# Design review: a minibinder against a DUF3617 family protein

## The starting design and how it sat

The target was a DUF3617 family protein from Gammaproteobacteria, or possibly one domain of it, and the binder had 86 residues. All structures and binding outcomes here were predicted from modeled interfaces, not measured.

Target sequence: MTRFRTIIAMSILCASAAQAEGIPVEPGLWEMTSTMTMPMLPQPRVTTVTECMQKSEISMDEFNTSEMDPACSFSTAEVDGNTLKWSFDCPVEGGTSHGEWEAVSEGDSVSGSGLITMSFQGQTMEMKMSWEGKRIGACP

Starting binder sequence: SMTEAKLQKKQLTFMKYMIKFRALVQDPNATKAEYQKLVDQLKEKKSQHEDGAEEAKAKPFMQQMILFMVDVFQMAIKTLEELIAQ

The two are predicted to dock like this:
Amino acid sequence: MTRFRTIIAMSILCASAAQAEGIPVEPGLWEMTSTMTMPMLPQPRVTTVTECMQKSEISMDEFNTSEMDPACSFSTAEVDGNTLKWSFDCPVEGGTSHGEWEAVSEGDSVSGSGLITMSFQGQTMEMKMSWEGKRIGACP
Amino acid sequence: SMTEAKLQKKQLTFMKYMIKFRALVQDPNATKAEYQKLVDQLKEKKSQHEDGAEEAKAKPFMQQMILFMVDVFQMAIKTLEELIAQ
């Protein structure tokens, strides 16, 4: 009389190597507060919106990097657990544009910032942006 | 979807006009006619950016960036109109 033990199956440790190129977030209804600062503005500009986040991660593509001008060059996206960083350089007529971006997620909250510097006709200007987001519930 | 070059061009146009705005407001010799000319240009660019924000409504982060530029155009317009009224 039998004892078949077992062919199991242990098997597959799929070595999936590379994780997604984003940072994790919880899907749901999010409240996002954006702040913009420029040298000429006496006060920051603050805007708050709500949106339904259906994705479970934020990547460089959320900033439309895959849709930017082909003449732009990008640094490597740096994903380190919950931190995403990247930069770009774009030629412009009469100058250059440079952007640096970072974001950090805690799953149900995110913070991020960007600095865009433009040189045009021997002049420079900066724009700073920051975002803070929090999940406030399920999508309606 | 909005083409990849459209957001970048809106950002470059925005930054170019903010440089013009800064220069004009800091010019002690600027005239009301020069202020009004820039107001007219800023209103045109603001309107173009408003159209871009509507086109970007399926991409919330892009739309937010364009709407920030719209808000700053409006603040610059208001600032120049106040200088004209003085």

The binder laid two helices against a methionine-rich surface. Helix 1 ran from Glu4, on target Met68, through Met15, on the strands carrying target Met118 and Met127, to Arg22 beside target Thr124. Helix 3 ran from Pro60, on target Glu51, to Met75, on target Leu41.

Each design was made from, and compared with, the best so far, called the reference. Substituted residues always belong to the binder, and their contact partners to the target.

## Along the two interface helices

The first design put leucine in place of Phe61, a helix 3 residue that only grazed target Glu62. What this did, basically, was boost predicted binding by a large margin. The pose shifted, and Leu61 settled against target Met32 and Val49, with a backbone hydrogen bond to Glu51. Removing the rigid ring probably let the helix seat against these strands. This design became the reference.

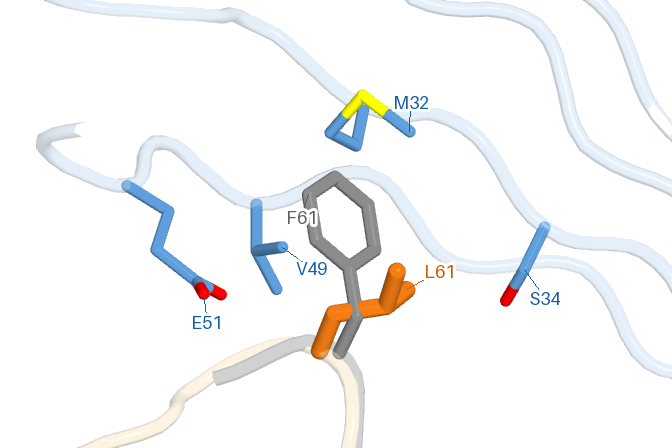
Leucine (orange) in place of Phe61 (gray, from the old binder laid onto the new pose), with target Met32, Ser34, Val49 and Glu51 in blue. Only one of the repeated predictions is pictured each time, with dashes for its possible hydrogen bonds; the text counts only contacts that most of the models share.

Next came glycine in place of Arg22, which hydrogen-bonded to target Gln123 and the Thr124 backbone and leaned on Met125. This left a weaker predicted binder, and the reference stood. Gly22 held no lasting contact, and glycine's flexibility may also have loosened helix 1.

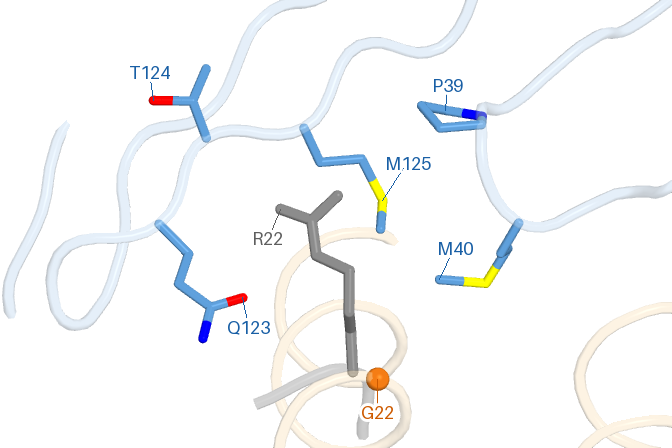
Glycine in place of Arg22, with target Met40, Gln123, Thr124 and Met125.

One design paired isoleucine in place of Pro60, which rested on target Val49 and Glu51, with glutamate in place of Asp71, the salt-bridge partner of target Arg45. The predicted outcome was a large loss of affinity, and the pair was dropped. Neither new residue engaged the target steadily, and helix 1 lost contacts with target Phe63 and Glu67. Either substitution could have disturbed the binder's seating.

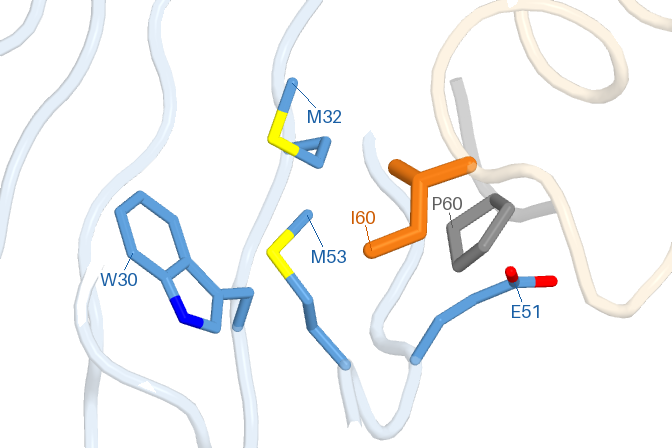
Isoleucine in place of Pro60, the old binder laid onto the new pose, with target Trp30, Met32, Glu51 and Met53.

## The Gln121 loop and the Arg45 strand

Isoleucine was tried in place of Ala23, which scarcely reached target Gln123. With it introduced, the model showed tighter binding. Ile23 lay against both Gln121 and Gln123, suggesting that a larger aliphatic side chain covered surface beyond alanine's reach. It joined Leu61 in the reference.

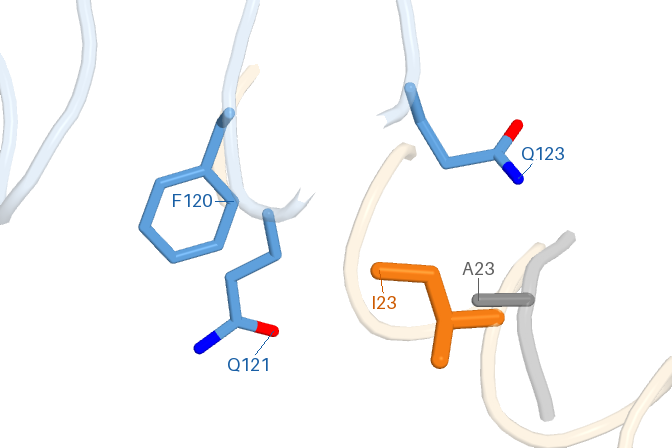
Isoleucine in place of Ala23, with target Phe120, Gln121 and Gln123.

On helix 3, isoleucine went in place of Phe68, whose ring touched target Met36, Met38, Leu41 and Arg45. Predicted binding was down against the reference, so the substitution was set aside. Ile68 kept Met36 and Arg45 but missed Met38 and Leu41, apparently giving up nonpolar contact with little in return.

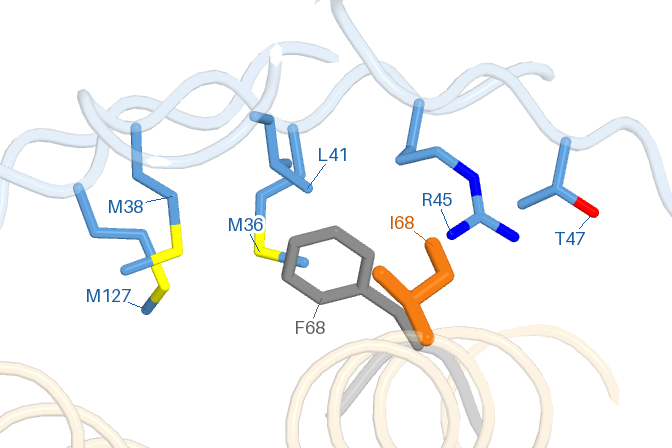
Isoleucine in place of Phe68, with target Met36, Met38, Leu41 and Arg45.

Asparagine in place of Gln26 shortened a side chain that just brushed target Gln123. This kept predicted affinity at about the reference's level and was not adopted. Asn26 had no stable partner, so the position probably lay outside the working interface.

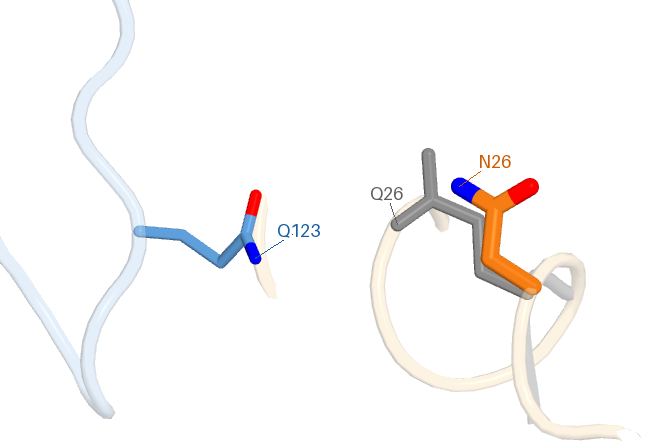
Asparagine in place of Gln26, with target Gln123.

Aspartate in place of Lys20 reversed the charge of a residue lying on target Phe120. What it did was reduce predicted binding, and lysine stayed. Asp20 hydrogen-bonded to target Gln121, but left Phe120, and binder Lys16 lost its salt bridge to target Glu93. The new bond seemingly did not repay those losses.

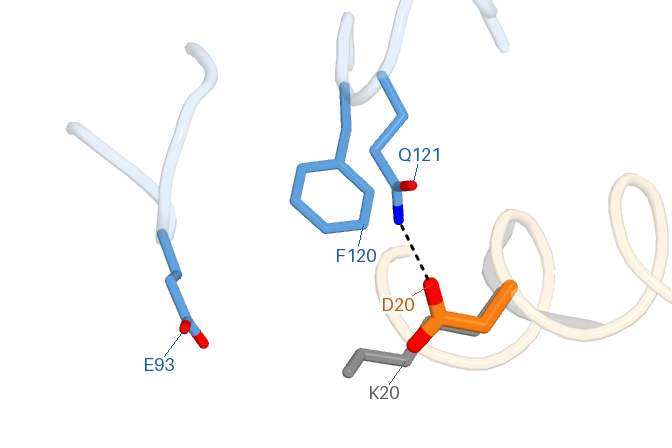
Aspartate in place of Lys20, with target Glu93, Phe120 and Gln121.

## Helix 1 across the Met118 and Met125 strands

Tyrosine in place of Met15 came together with leucine in place of Arg22. The methionine had nestled among target Ile116 to Met118 and Met125 to Met127, while the arginine bonded to Gln123 and Thr124. The pair left a much weaker predicted binder and was discarded. Tyr15 reached target Phe88 and Ser97 but left Thr117, Met125 and Glu126, and Leu22 merely skimmed the surface. Both the ring's bulk and the missing hydrogen bonds were plausible causes.

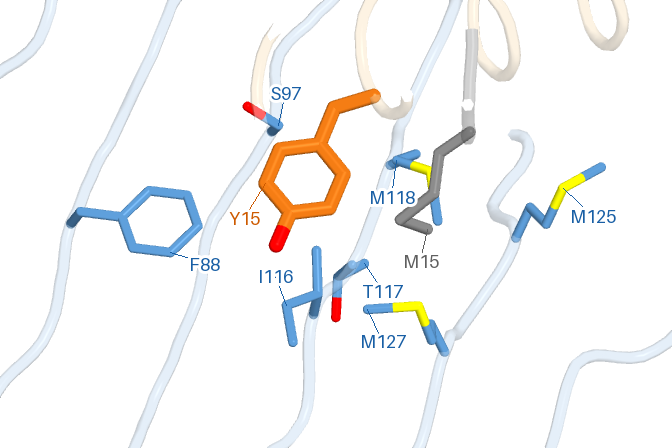
Tyrosine in place of Met15, with target Phe88, Ser97, Ile116, Met118 and Met127.

Phenylalanine was then put in place of Ile19, which sat among target Met118, Phe120, Gln123 and Met125. The predicted outcome was a large loss of affinity, so Ile19 remained. Phe19 kept those partners and added Ser119 and Thr124, yet binder Lys20 came off Phe120 and binder Thr3 lost its hydrogen bond to target Glu67. The ring may have wedged the helix out of position despite touching more residues.

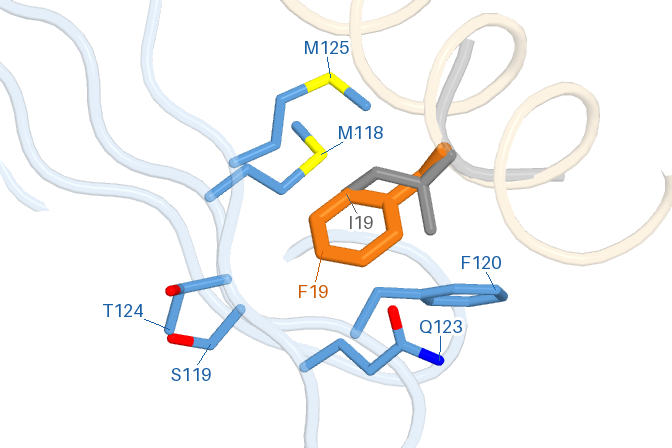
Phenylalanine in place of Ile19, with target Met118, Phe120, Gln123 and Met125.

Another design had isoleucine in place of Met18, which spanned target Met38, Met40 and Met125. With this substitution the model showed looser binding, and the reference held. Ile18 no longer reached Met38, probably because a shorter, branched side chain could not bridge the cluster.

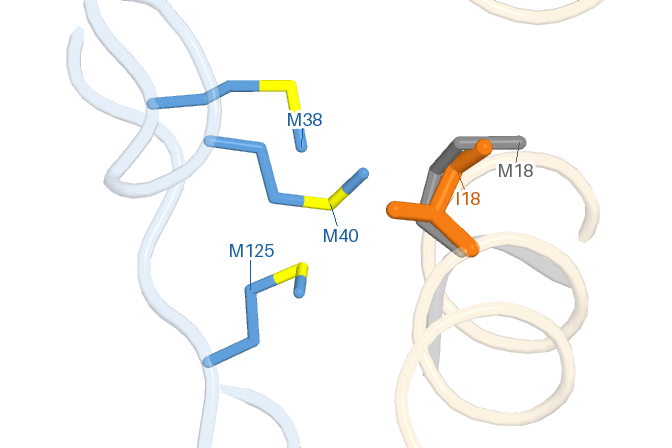
Isoleucine in place of Met18, with target Met38, Met40 and Met125.

Valine in place of Lys9 was combined with leucine in place of Ile23. The lysine had hydrogen-bonded to the backbone of target Glu67 and touched Met68, while the isoleucine covered Gln121 and Gln123. Predicted binding was down against the reference, and neither was kept. Leu23 retained both glutamines, whereas Val9 hardly met Glu67, and binder Thr3 and Ala5 also lost contacts. That pointed toward position 9, without isolating it.

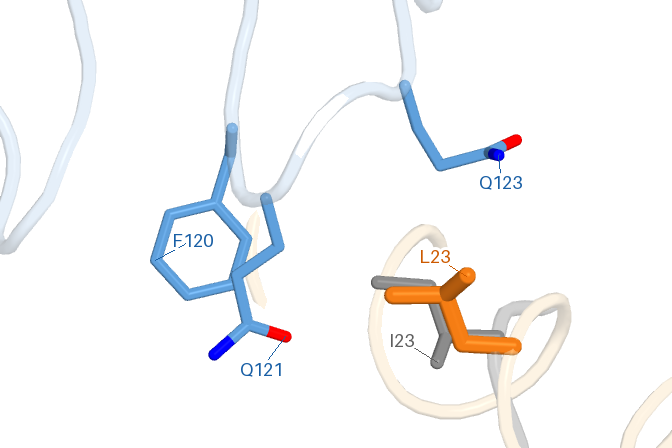
Leucine in place of Ile23, with target Phe120, Gln121 and Gln123.

Valine in place of Met15, which bridged the two target strands, accompanied serine in place of Lys16, which paired with target Glu93 and touched Phe120. Against the reference, these sharply lowered predicted affinity and were dropped. The pose shifted, Val15 reached only Met118, and Ser16 kept Phe120 without the salt bridge. An underfilled site at position 15 was a likely contributor, though serine's share was unknown.

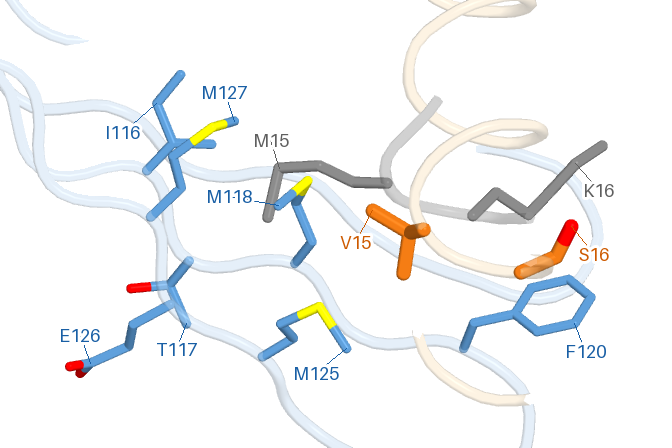
Valine and serine in place of Met15 and Lys16, with target Ile116, Met118, Phe120, Met125 and Met127.

## The Phe63 patch and the face of helix 3

Leucine went in place of Gln8, which lay against target Phe63, Met68 and Phe88, along with aspartate in place of binder Phe68, which covered target Met36, Met38, Leu41 and Arg45. What the pair did was boost predicted binding. Leu8 kept the same neighbors, and Asp68 held Met36 and formed a salt bridge with Arg45, while binder Val72 picked up Leu41. Leucine plausibly suited its oily surroundings, and aspartate the nearby positive charge, but neither was tested alone. Both entered the reference.

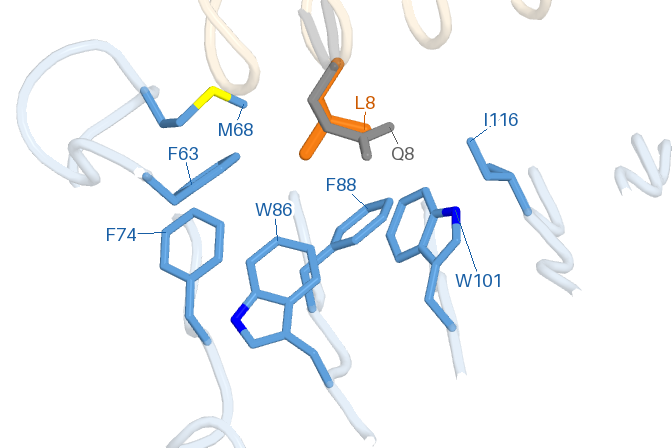
Leucine in place of Gln8, with target Phe63, Met68, Phe74, Trp86 and Phe88.

The following design had arginine in place of Met15, then touching target Ile116, Met118, Glu126 and Met127, and glutamate in place of Asp68, the partner of Met36 and Arg45. This left a far weaker predicted binder and was not pursued. Arg15 hydrogen-bonded to the Ile116 backbone amid methionines, and Glu68 traded the salt bridge for a hydrogen bond to target Thr47. Placing a charge in nonpolar surroundings and breaking an ion pair could each have been costly.

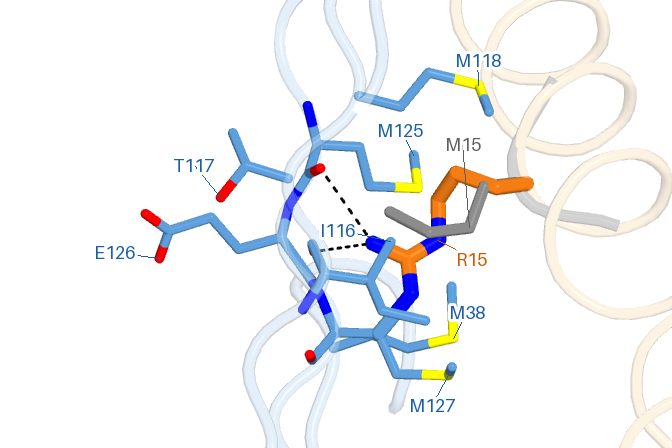
Arginine in place of Met15, with target Ile116, Met118, Met125 and Met127.

Leucine in place of Glu4, which touched target Phe63, came with arginine in place of Leu61, which met target Met32, Val49, Trp131 and Glu51. The predicted outcome was essentially no change in affinity, and the reference stayed. Leu4 remained on Phe63. Arg61 lost Val49 and Trp131 but kept Met32 and the backbone bond to Glu51, which may have been the features that mattered, although the two substitutions could have offset each other.

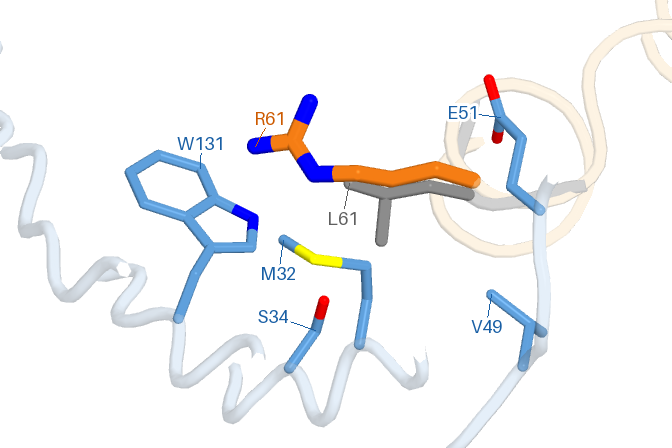
Arginine in place of Leu61, with target Met32, Val49, Glu51 and Trp131.

Asparagine in place of Asp71 neutralized a residue salt-bridged to target Arg45. The model showed steady binding, and aspartate was retained. Asn71 still lay against Arg45, and the lost charge was perhaps dispensable with binder Asp68 also pairing with that arginine.

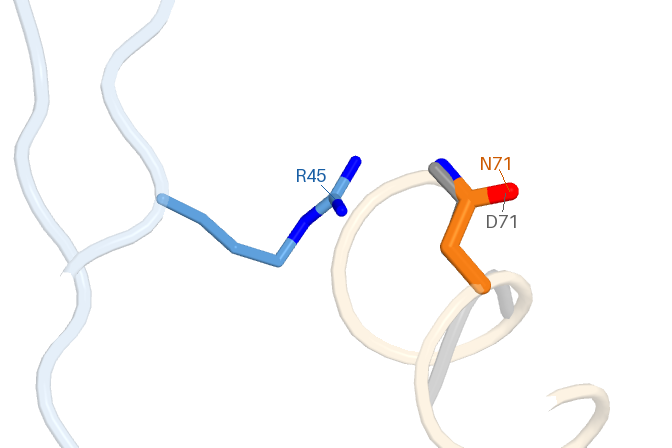
Asparagine in place of Asp71, with target Arg45.

## Around Phe120, Met36 and Phe63

Leucine in place of Ile23, the residue on target Gln121 and Gln123, was also tried alone. Predicted binding was flat against the reference, which was kept. Leu23 covered the same glutamines, so either isomer seemed to serve. This strengthened the suspicion that Val9 caused the earlier paired loss, although the reference had since changed.

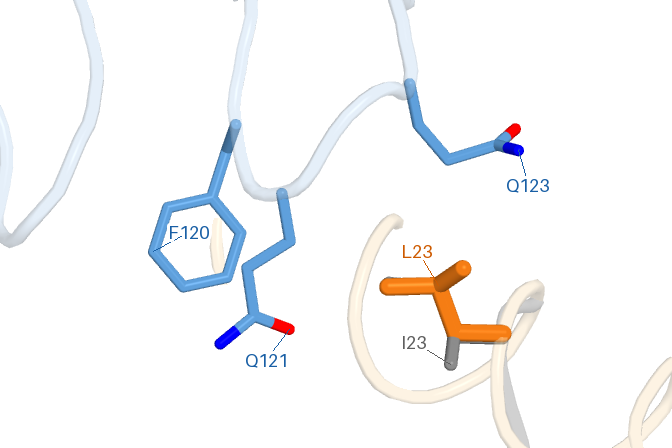
Leucine in place of Ile23, with target Phe120, Gln121 and Gln123.

Valine was put in place of both Lys16, on target Phe120, and Asp68, on target Met36 and Arg45. Together they kept predicted affinity near baseline and were not adopted. Val16 added target Val92 and Met118, while Val68 kept its neighbors without the salt bridge. Extra nonpolar contact may have balanced the lost ion pair, or both effects were small.

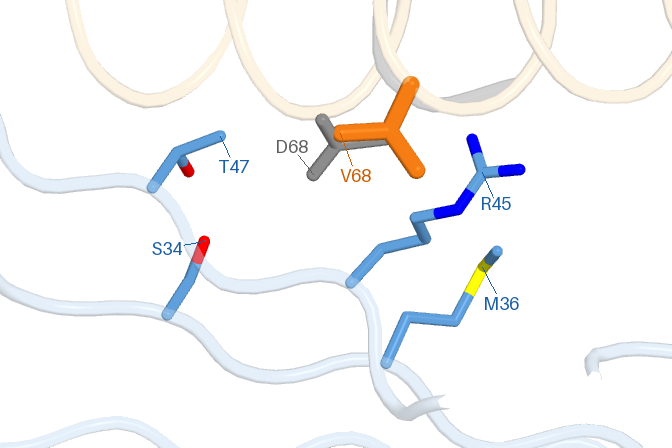
Valine in place of Asp68, with target Ser34, Met36, Arg45 and Thr47.

Methionine in place of Glu4 removed a charge beside target Phe63. This left an about equally good predicted binder, and the reference was unchanged. Met4 kept Phe63 and also reached target Met60, but the contacts did not explain why that brought no benefit.

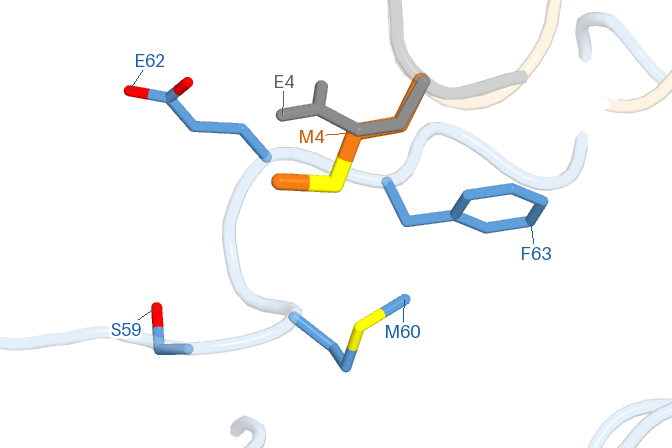
Methionine in place of Glu4, with target Ser59, Met60, Glu62 and Phe63.

## The whole interface

The best design overall had leucine in place of Gln8, isoleucine in place of Ala23, leucine in place of Phe61 and aspartate in place of Phe68. Its predicted binding was far better than the starting design's, and its interface was modeled with confidence.

Final binder sequence: SMTEAKLLKKQLTFMKYMIKFRILVQDPNATKAEYQKLVDQLKEKKSQHEDGAEEAKAKPLMQQMILDMVDVFQMAIKTLEELIAQ

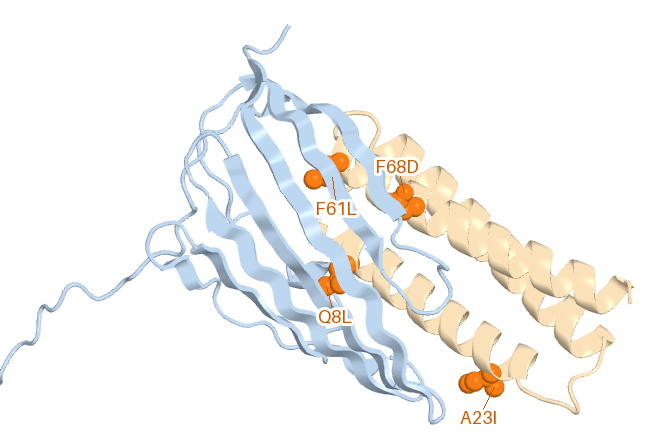
The final complex, with the target pale blue, the binder pale orange and side chains that differ from the start as orange spheres.

On binder helix 1, the predictions favored a closely fitted nonpolar core of Met15, Met18 and Ile19 against the target's methionines. Branching at 18 and an aromatic ring at 19 were disfavored, as was every design replacing Met15, though each carried a second substitution. Around that core they favored Arg22 bonding to target Gln123 and Thr124, lysine over aspartate at 20, and isoleucine or leucine at 23. Leu8 in the target's Phe63 patch and Lys9 by its Glu67 had support only from paired substitutions. Positions 4 and 26 tolerated what was tried.

On binder helix 3, the predictions strongly favored leucine over phenylalanine at 61, touching target Met32 with a backbone bond to Glu51. Keeping Pro60 looked prudent, although its role was never isolated. Near target Arg45 the best design carried aspartate at 68 and 71, but designs with just one of the two did about as well. Isoleucine at 68 fared worse than phenylalanine, and glutamate at either position appeared only in much weaker predicted pairs. Overall, the predictions favored side chains that fitted while leaving both helices seated, and argued against adding bulk or a hydrogen bond at the expense of existing contacts.